Interviewer: A leucine on a helix of the biofilm development protein YmgB/AriR touches both chains of our starting antibody Fv.

The target sequence is MSDGGDFFTELHPQVAEVLGIAVLQLLAERREPSREALLEVIQVLWQEGDADLPVELAIDVLSIK

The starting Fv is VH: EVQLVESGGGLVQPGGSLRLSCAASGFTFSISSMHWVRQAPGKGLEWVAYIRIIDDRTYYADSVKGRFTISADTSKNTAYLQMNSLRAEDTAVYYCARILYSSPSHYYIYWGQGTLVTVSS VL: DIQMTQSPSSLSASVGDRVTITCRASQSVYDFLAWYQQKPGKAPKLLIYSATSLESGVPSRFSGSRSGTDFTLTISSLQPEDFATYYCQQIYSTPWTFGQGTKVEIK

The predicted pose of the binder on its target:
Amino acid sequence: MSDGGDFFTELHPQVAEVLGIAVLQLLAERREPSREALLEVIQVLWQEGDADLPVELAIDVLSIK
Amino acid sequence: EVQLVESGGGLVQPGGSLRLSCAASGFTFSISSMHWVRQAPGKGLEWVAYIRIIDDRTYYADSVKGRFTISADTSKNTAYLQMNSLRAEDTAVYYCARILYSSPSHYYIYWGQGTLVTVSS
Amino acid sequence: DIQMTQSPSSLSASVGDRVTITCRASQSVYDFLAWYQQKPGKAPKLLIYSATSLESGVPSRFSGSRSGTDFTLTISSLQPEDFATYYCQQIYSTPWTFGQGTKVEIK
Repeated sequence: MSDGGDFFTELHPQVAEVLGIAVLQLLAERREPSREALLEVIQVLWQEGDADLPVELAIDVLSIK
Repeated sequence: EVQLVESGGGLVQPGGSLRLSCAASGFTFSISSMHWVRQAPGKGLEWVAYIRIIDDRTYYADSVKGRFTISADTSKNTAYLQMNSLRAEDTAVYYCARILYSSPSHYYIYWGQGTLVTVSS
Repeated sequence: DIQMTQSPSSLSASVGDRVTITCRASQSVYDFLAWYQQKPGKAPKLLIYSATSLESGVPSRFSGSRSGTDFTLTISSLQPEDFATYYCQQIYSTPWTFGQGTKVEIK
């Protein structure tokens, strides 16, 4: 399944939001988006506090393949 | 199909230790997290512990902090709950639970069948 | 921590009755709410996930609804096998928290 707009449209809105924030963070850092870069950013941005399910599911989606 | 199988429950004296295992099978992608939930006899459900596998972040209920340790072995697709300094109030059926995407639009909640831990003199 | 306030704690009903059980979350959990049925000596059985989605194999007399932080489980026509304890659970953030349960008893 591609990472195109159709894929994000099918995701739960809260999961899509986490992925979108991660992409925006990479753009702000002037980094190329990749599966590994997105995972790293998500782990940094949500490393404190409770584990939110949208974050867990975003990690799960990025870990496919 | 996804299956979660708990094991390691039994009878133990107060102050003792016990290690629970939760073996997972049937997944189409890697383990991202695992939870332990318990239910004392005649009582409601109480969340116990959580591990996020990718970075080994753990979180515990206040009632078990310092006594219980959750861990995982991704090569065996298995999570563990090490229970030390057990007390009578830790007597419960312990379930492992997991939430997984099965497709971009659907996620499912999986529970094991539970393993009984009895802490008594 | 997100508290789940479930009501009623118990109810008595007859076969064929419409039964409604509610849960209120102390803050938004979006639609990350599950409903379970539990019979004595058994593990909880998932009925509803994502607040409104019926789990595979669960009879269509069960339904879930959401209005903001208020969630409802409805059994449209109670059957003999539905006498059990029901729990809601938020699965949005840890700690996962559960309602205290609703025991549905025969009248």

How should we read this site?

Designer: That is target Leu53, with His12, Glu56 and an acidic loop also in the site. HC and LC mark the antibody's heavy and light chains, numbered sequentially; other residues are the target's. Every structure and binding effect here comes from computation, and nothing is measured.

Interviewer: What happens with HC I54L and LC F32Y?

Designer: Predicted binding is weaker. In the starting design, HC Ile54 rests against Leu39, Gln43 and Ile59, and LC Phe32 against His12, Gln14, Leu53 and Pro54. Shifted branching or an added hydroxyl might fit poorly, but the variant has no reliable pose to inspect.

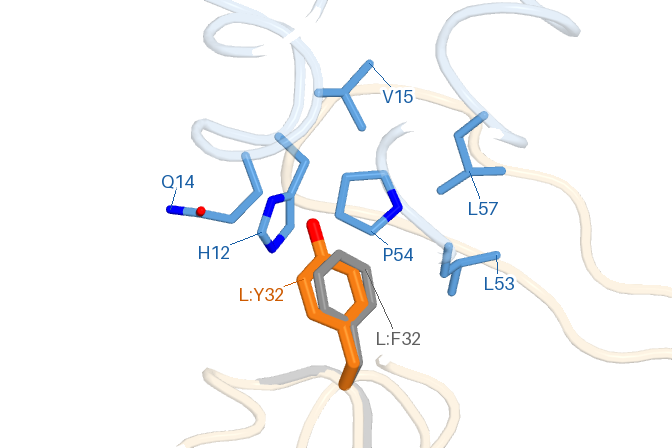
LC F32Y near target His12, Gln14, Leu53 and Pro54, with old side chains gray, new ones orange and target residues blue. Only one of the repeated predictions is pictured each time, with dashes for its possible hydrogen bonds; only those that persist from model to model count as bonds in the text.

Interviewer: And LC F32Y with LC Y92L and HC S102E?

Designer: The modelled interface deteriorates. LC Tyr92 ordinarily covers Pro54 and makes a backbone hydrogen bond with Leu53, while HC Ser102 has no lasting contact. Losing the ring or adding an acid near this acidic target could hurt, though the new placement is uncertain.

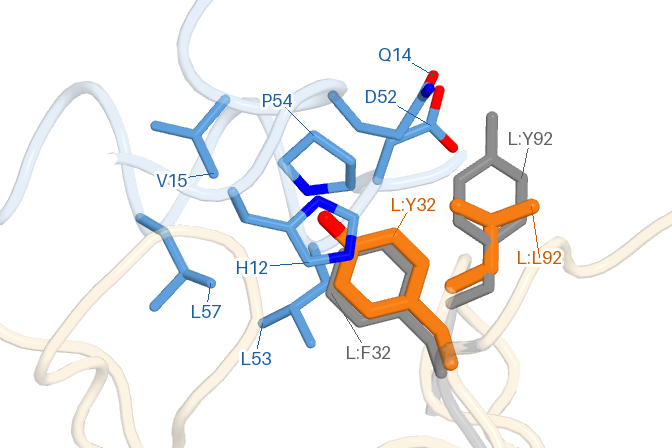
LC F32Y and Y92L around target Leu53 and Pro54.

Interviewer: What about HC Y101F and LC Y30S?

Designer: That pair is expected to reduce affinity. HC Tyr101, in CDR-H3, lies against Val15, Leu57 and Val61, and LC Tyr30 against Gln14. One loses its hydroxyl and the other its ring; without a dependable pose, I cannot say which matters.

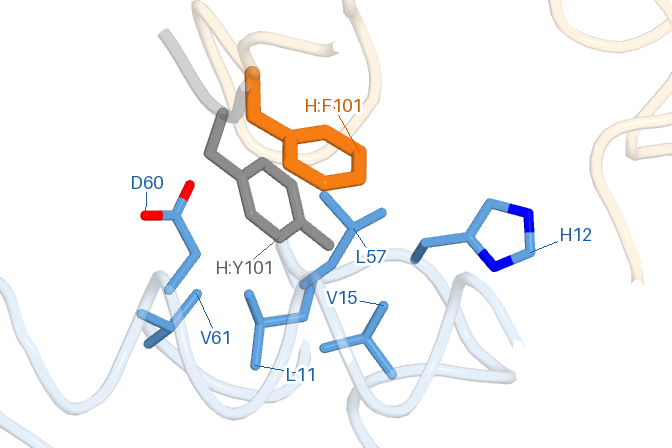
HC Y101F beside target Val15, Leu57 and Val61.

Interviewer: Suppose we take LC F32L and Y92N.

Designer: Predicted binding is weaker than the incumbent's, and the pose is unresolved. Both original rings touch Pro54, and proline stacks well against aromatic faces, so replacing them plausibly costs packing.

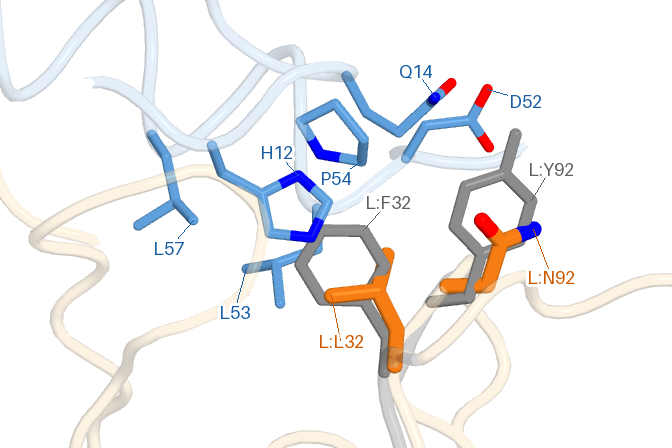
LC F32L and Y92N near target His12, Leu53 and Pro54.

Interviewer: How do HC S33F and P104T fare?

Designer: The modelled interface improves, making this the incumbent. HC Phe33, in CDR-H1, gives up serine's hydrogen bond to Glu56 but still packs against it. HC Thr104 loses proline's contacts with Phe7 and Glu10. Elsewhere, HC Arg98 gains a salt bridge to Asp60 and HC His106 meets His12, while HC Ile54 leaves Ile59 and HC Tyr101 leaves Leu57. The gain may come from this resettling, and neither mutation can claim it alone.

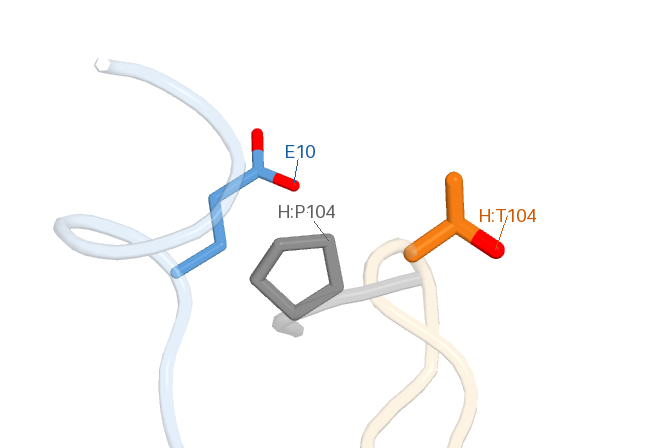
HC P104T with target Glu10.

Interviewer: What do HC H106T and LC Y30T do?

Designer: They are expected to reduce affinity. In the incumbent, HC His106 touches His12 and hydrogen-bonds to the Glu10 backbone, and LC Tyr30 leans on Gln14. Threonines may be too short for those roles, but no trustworthy pose emerges.

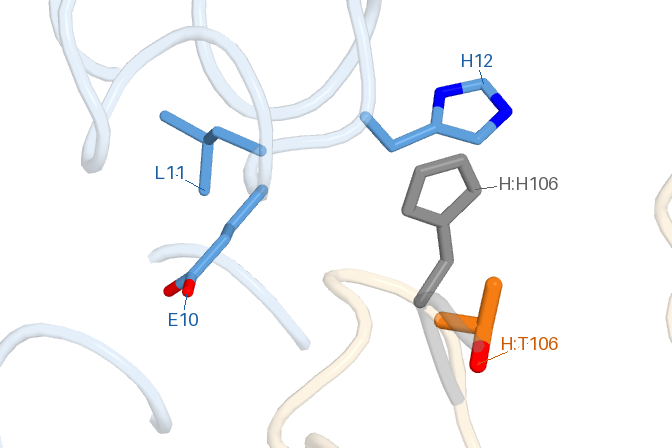
HC H106T near target Glu10, Leu11 and His12.

Interviewer: And HC I99V with LC D31Q?

Designer: Predicted binding is weaker. HC Ile99 packs against Leu53, and LC Asp31 hydrogen-bonds to His12. Valine trims the former, while glutamine lengthens and neutralizes the latter. The placement is too uncertain to show what survives.

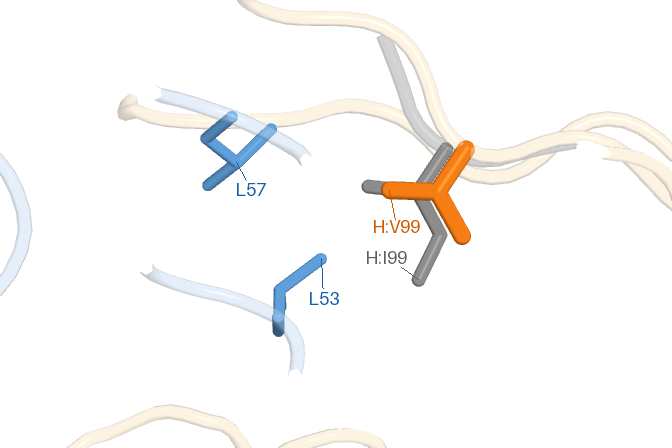
HC I99V beside target Leu53 and Leu57.

Interviewer: How about HC D55V and LC F32M?

Designer: The modelled interface deteriorates, with no settled pose. HC Asp55 only grazes Gln43, so I suspect the loss of LC Phe32's ring between His12 and Pro54. Tyrosine, leucine and methionine there all appear in losing designs, though always alongside other mutations.

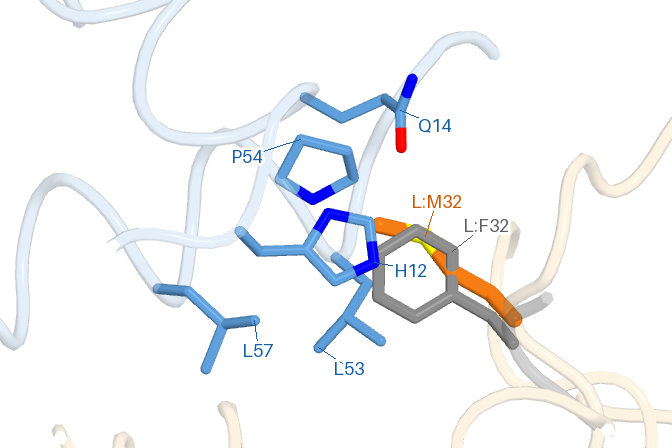
LC F32M among target His12, Gln14, Leu53 and Pro54.

Interviewer: What comes of HC D56G, Y59L and I99V?

Designer: Together they are expected to enhance affinity, and all enter the incumbent. In CDR-H2, HC Leu59 packs against Asp50 and Ala51, where tyrosine by now only brushes Asp50, and HC Arg57 gains a hydrogen bond to the Glu48 backbone. HC position 56 makes no steady contact either way, though glycine removes a negative charge and may loosen the loop. HC Val99 keeps the Leu53 contact, which suggests that LC D31Q was the liability in the earlier pairing.

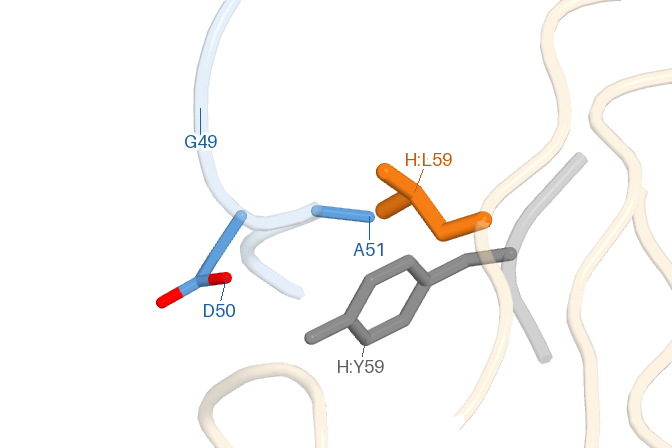
HC Y59L beside target Gly49, Asp50 and Ala51.

Interviewer: Where do HC D55M and LC S93E leave us?

Designer: With much weaker predicted binding. LC Ser93 hydrogen-bonds to Asp52; glutamate loses that bond and brings like charges together, a likely penalty. HC Met55 does pack against Gln43, and some contacts form elsewhere, but HC Arg52 and HC Arg57 lose their backbone bonds to Trp46 and Glu48, respectively.

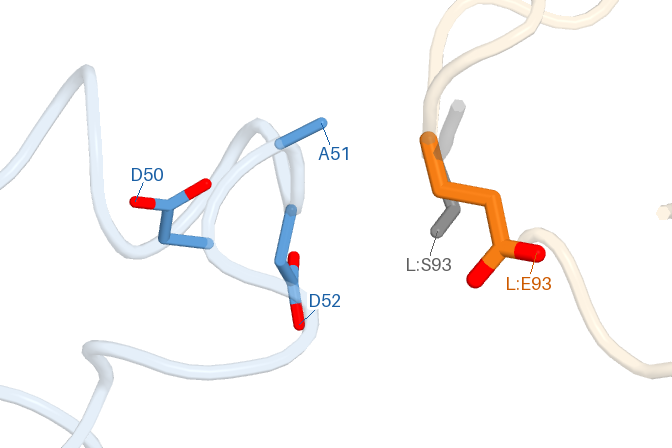
LC S93E near target Asp50, Ala51 and Asp52.

Interviewer: Consider HC Y101T and LC Y30Q.

Designer: The modelled interface deteriorates sharply. HC Tyr101 now lies against Val61 and Ile64, its backbone bonded to Asp60, and LC Tyr30 still meets Gln14. Smaller polar side chains probably cannot cover the same surface, although the variant's pose is unreliable.

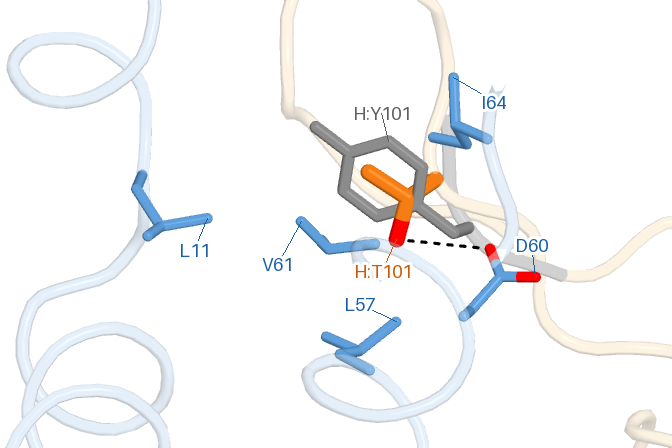
HC Y101T near target Asp60, Val61 and Ile64.

Interviewer: What about LC V29I and I91M?

Designer: Predicted binding is stronger, and both join the incumbent. LC Met91, in CDR-L3, packs against Leu53 as isoleucine did, while LC position 29 stays out of steady contact. HC Tyr101 regains Leu57 and HC Tyr107 meets His12. Flexible methionine or a fuller CDR-L1 may help the loops settle, but the direct contacts do not explain the gain.

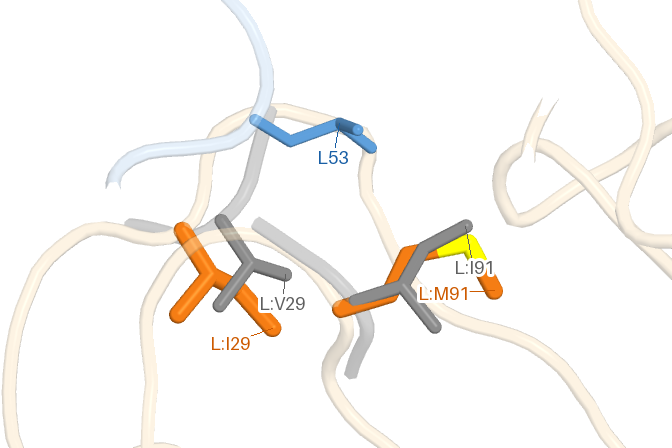
LC I91M and V29I with target Leu53.

Interviewer: And HC R57T with T104R?

Designer: Those are expected to reduce affinity greatly. HC Arg57 hydrogen-bonds along the backbone of Gln47, Glu48 and Gly49, whereas threonine makes no lasting contact. HC Arg104 merely skims Glu10, as threonine did. LC Ser93's bond to Asp52 also goes, so the likeliest cause is a loosened hold on the acidic loop.

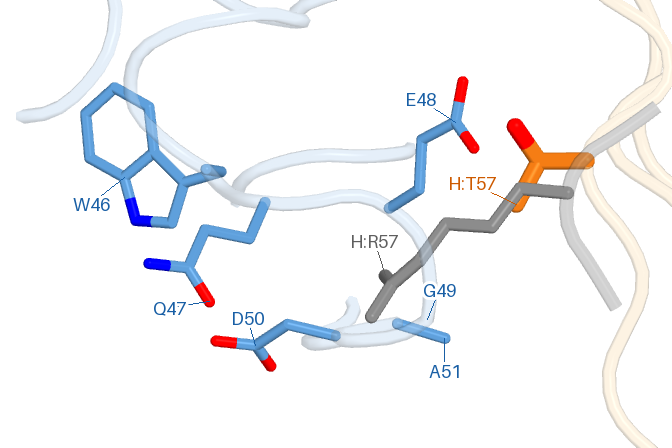
HC R57T beside target Gln47, Glu48 and Gly49.

Interviewer: How do HC S32G and F33A compare?

Designer: Predicted binding is about the same, so the incumbent stays. HC Phe33 by now spans Leu53, Glu56 and Leu57; alanine hardly reaches Glu56. However, HC Gly32 forms a backbone hydrogen bond to Asp60, which serine only grazed, and HC Ile31 and HC Tyr101 meet Ile64. These gains may offset the missing ring and the contacts that HC Arg52 and HC Arg57 lose.

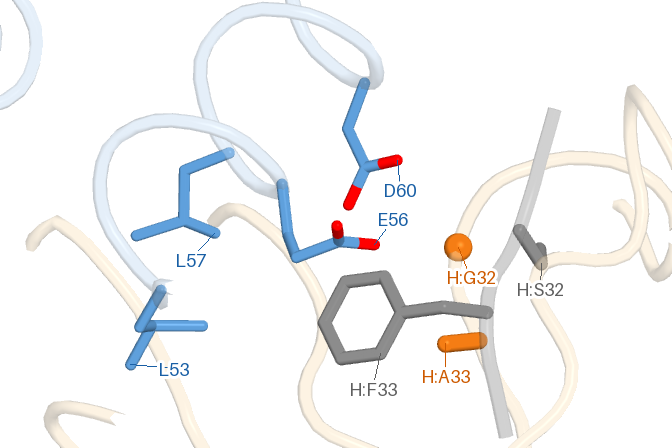
HC F33A and S32G near target Leu53, Glu56, Leu57 and Asp60.

Interviewer: What about HC S32G with HC I31T and Y101L?

Designer: Predicted binding is far weaker. HC Leu101 keeps Leu57 and Val61 and touches Asp60, but lacks tyrosine's contact with Leu11. HC Thr31 newly meets Ser63, while HC Gly32 only brushes Ile59 and Asp60. HC Phe33 leaves Leu53, and HC Tyr50 loses its hydrogen bond to Glu56, although HC His35 gains one. Losing the tyrosine may unsettle the interface, but it is not tested alone.

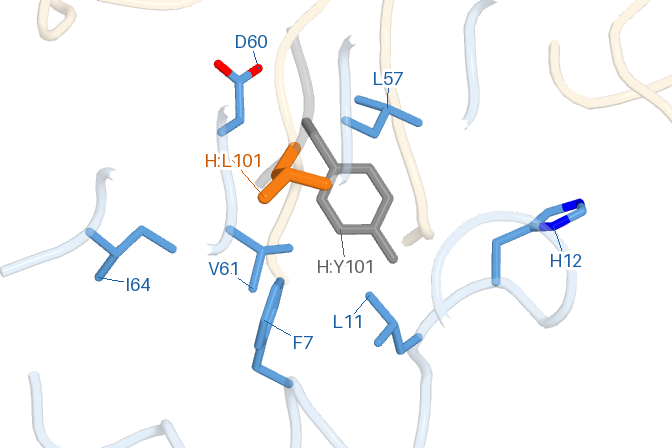
HC Y101L near target Leu11, Leu57, Asp60 and Val61.

Interviewer: Which design comes out best overall?

Designer: The one carrying HC S33F, D56G, Y59L, I99V and P104T with LC V29I and I91M. Its predicted binding is far stronger than the start's, with moderate confidence in the modelled interface.

Its sequence is VH: EVQLVESGGGLVQPGGSLRLSCAASGFTFSISFMHWVRQAPGKGLEWVAYIRIIDGRTLYADSVKGRFTISADTSKNTAYLQMNSLRAEDTAVYYCARVLYSSTSHYYIYWGQGTLVTVSS VL: DIQMTQSPSSLSASVGDRVTITCRASQSIYDFLAWYQQKPGKAPKLLIYSATSLESGVPSRFSGSRSGTDFTLTISSLQPEDFATYYCQQMYSTPWTFGQGTKVEIK

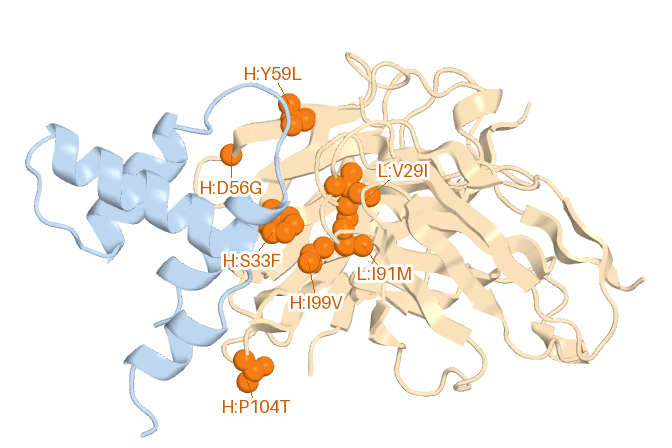
The final complex, with the target pale blue, the binder pale orange and side chains that differ from the start as orange spheres.

Interviewer: So what does this target want from a binder?

Designer: The predictions favor hydrophobic cover for Leu53, supplied by HC Val99, LC Met91, LC Phe32 and HC Phe33, though that last ring seems dispensable when paired with HC S32G. They favor keeping HC Tyr101 over Leu11, Leu57 and Val61, LC Tyr92 on Pro54, LC Tyr30 on Gln14 and LC Asp31 at His12.

Around that patch, they favor positive charges and hydrogen-bond donors: HC Arg52 and HC Tyr50 at Glu56, HC Arg98 at Asp60, LC Ser93 at Asp52 and the long HC Arg57 along the loop backbone. HC Leu59 and LC Thr94 meet that loop at Ala51.

Since the mutations come in groups, individual blame is inferred, but the predictions argue against an acid facing Asp52, a short side chain at HC position 57, and replacing LC Phe32 or HC Tyr101, even with close relatives.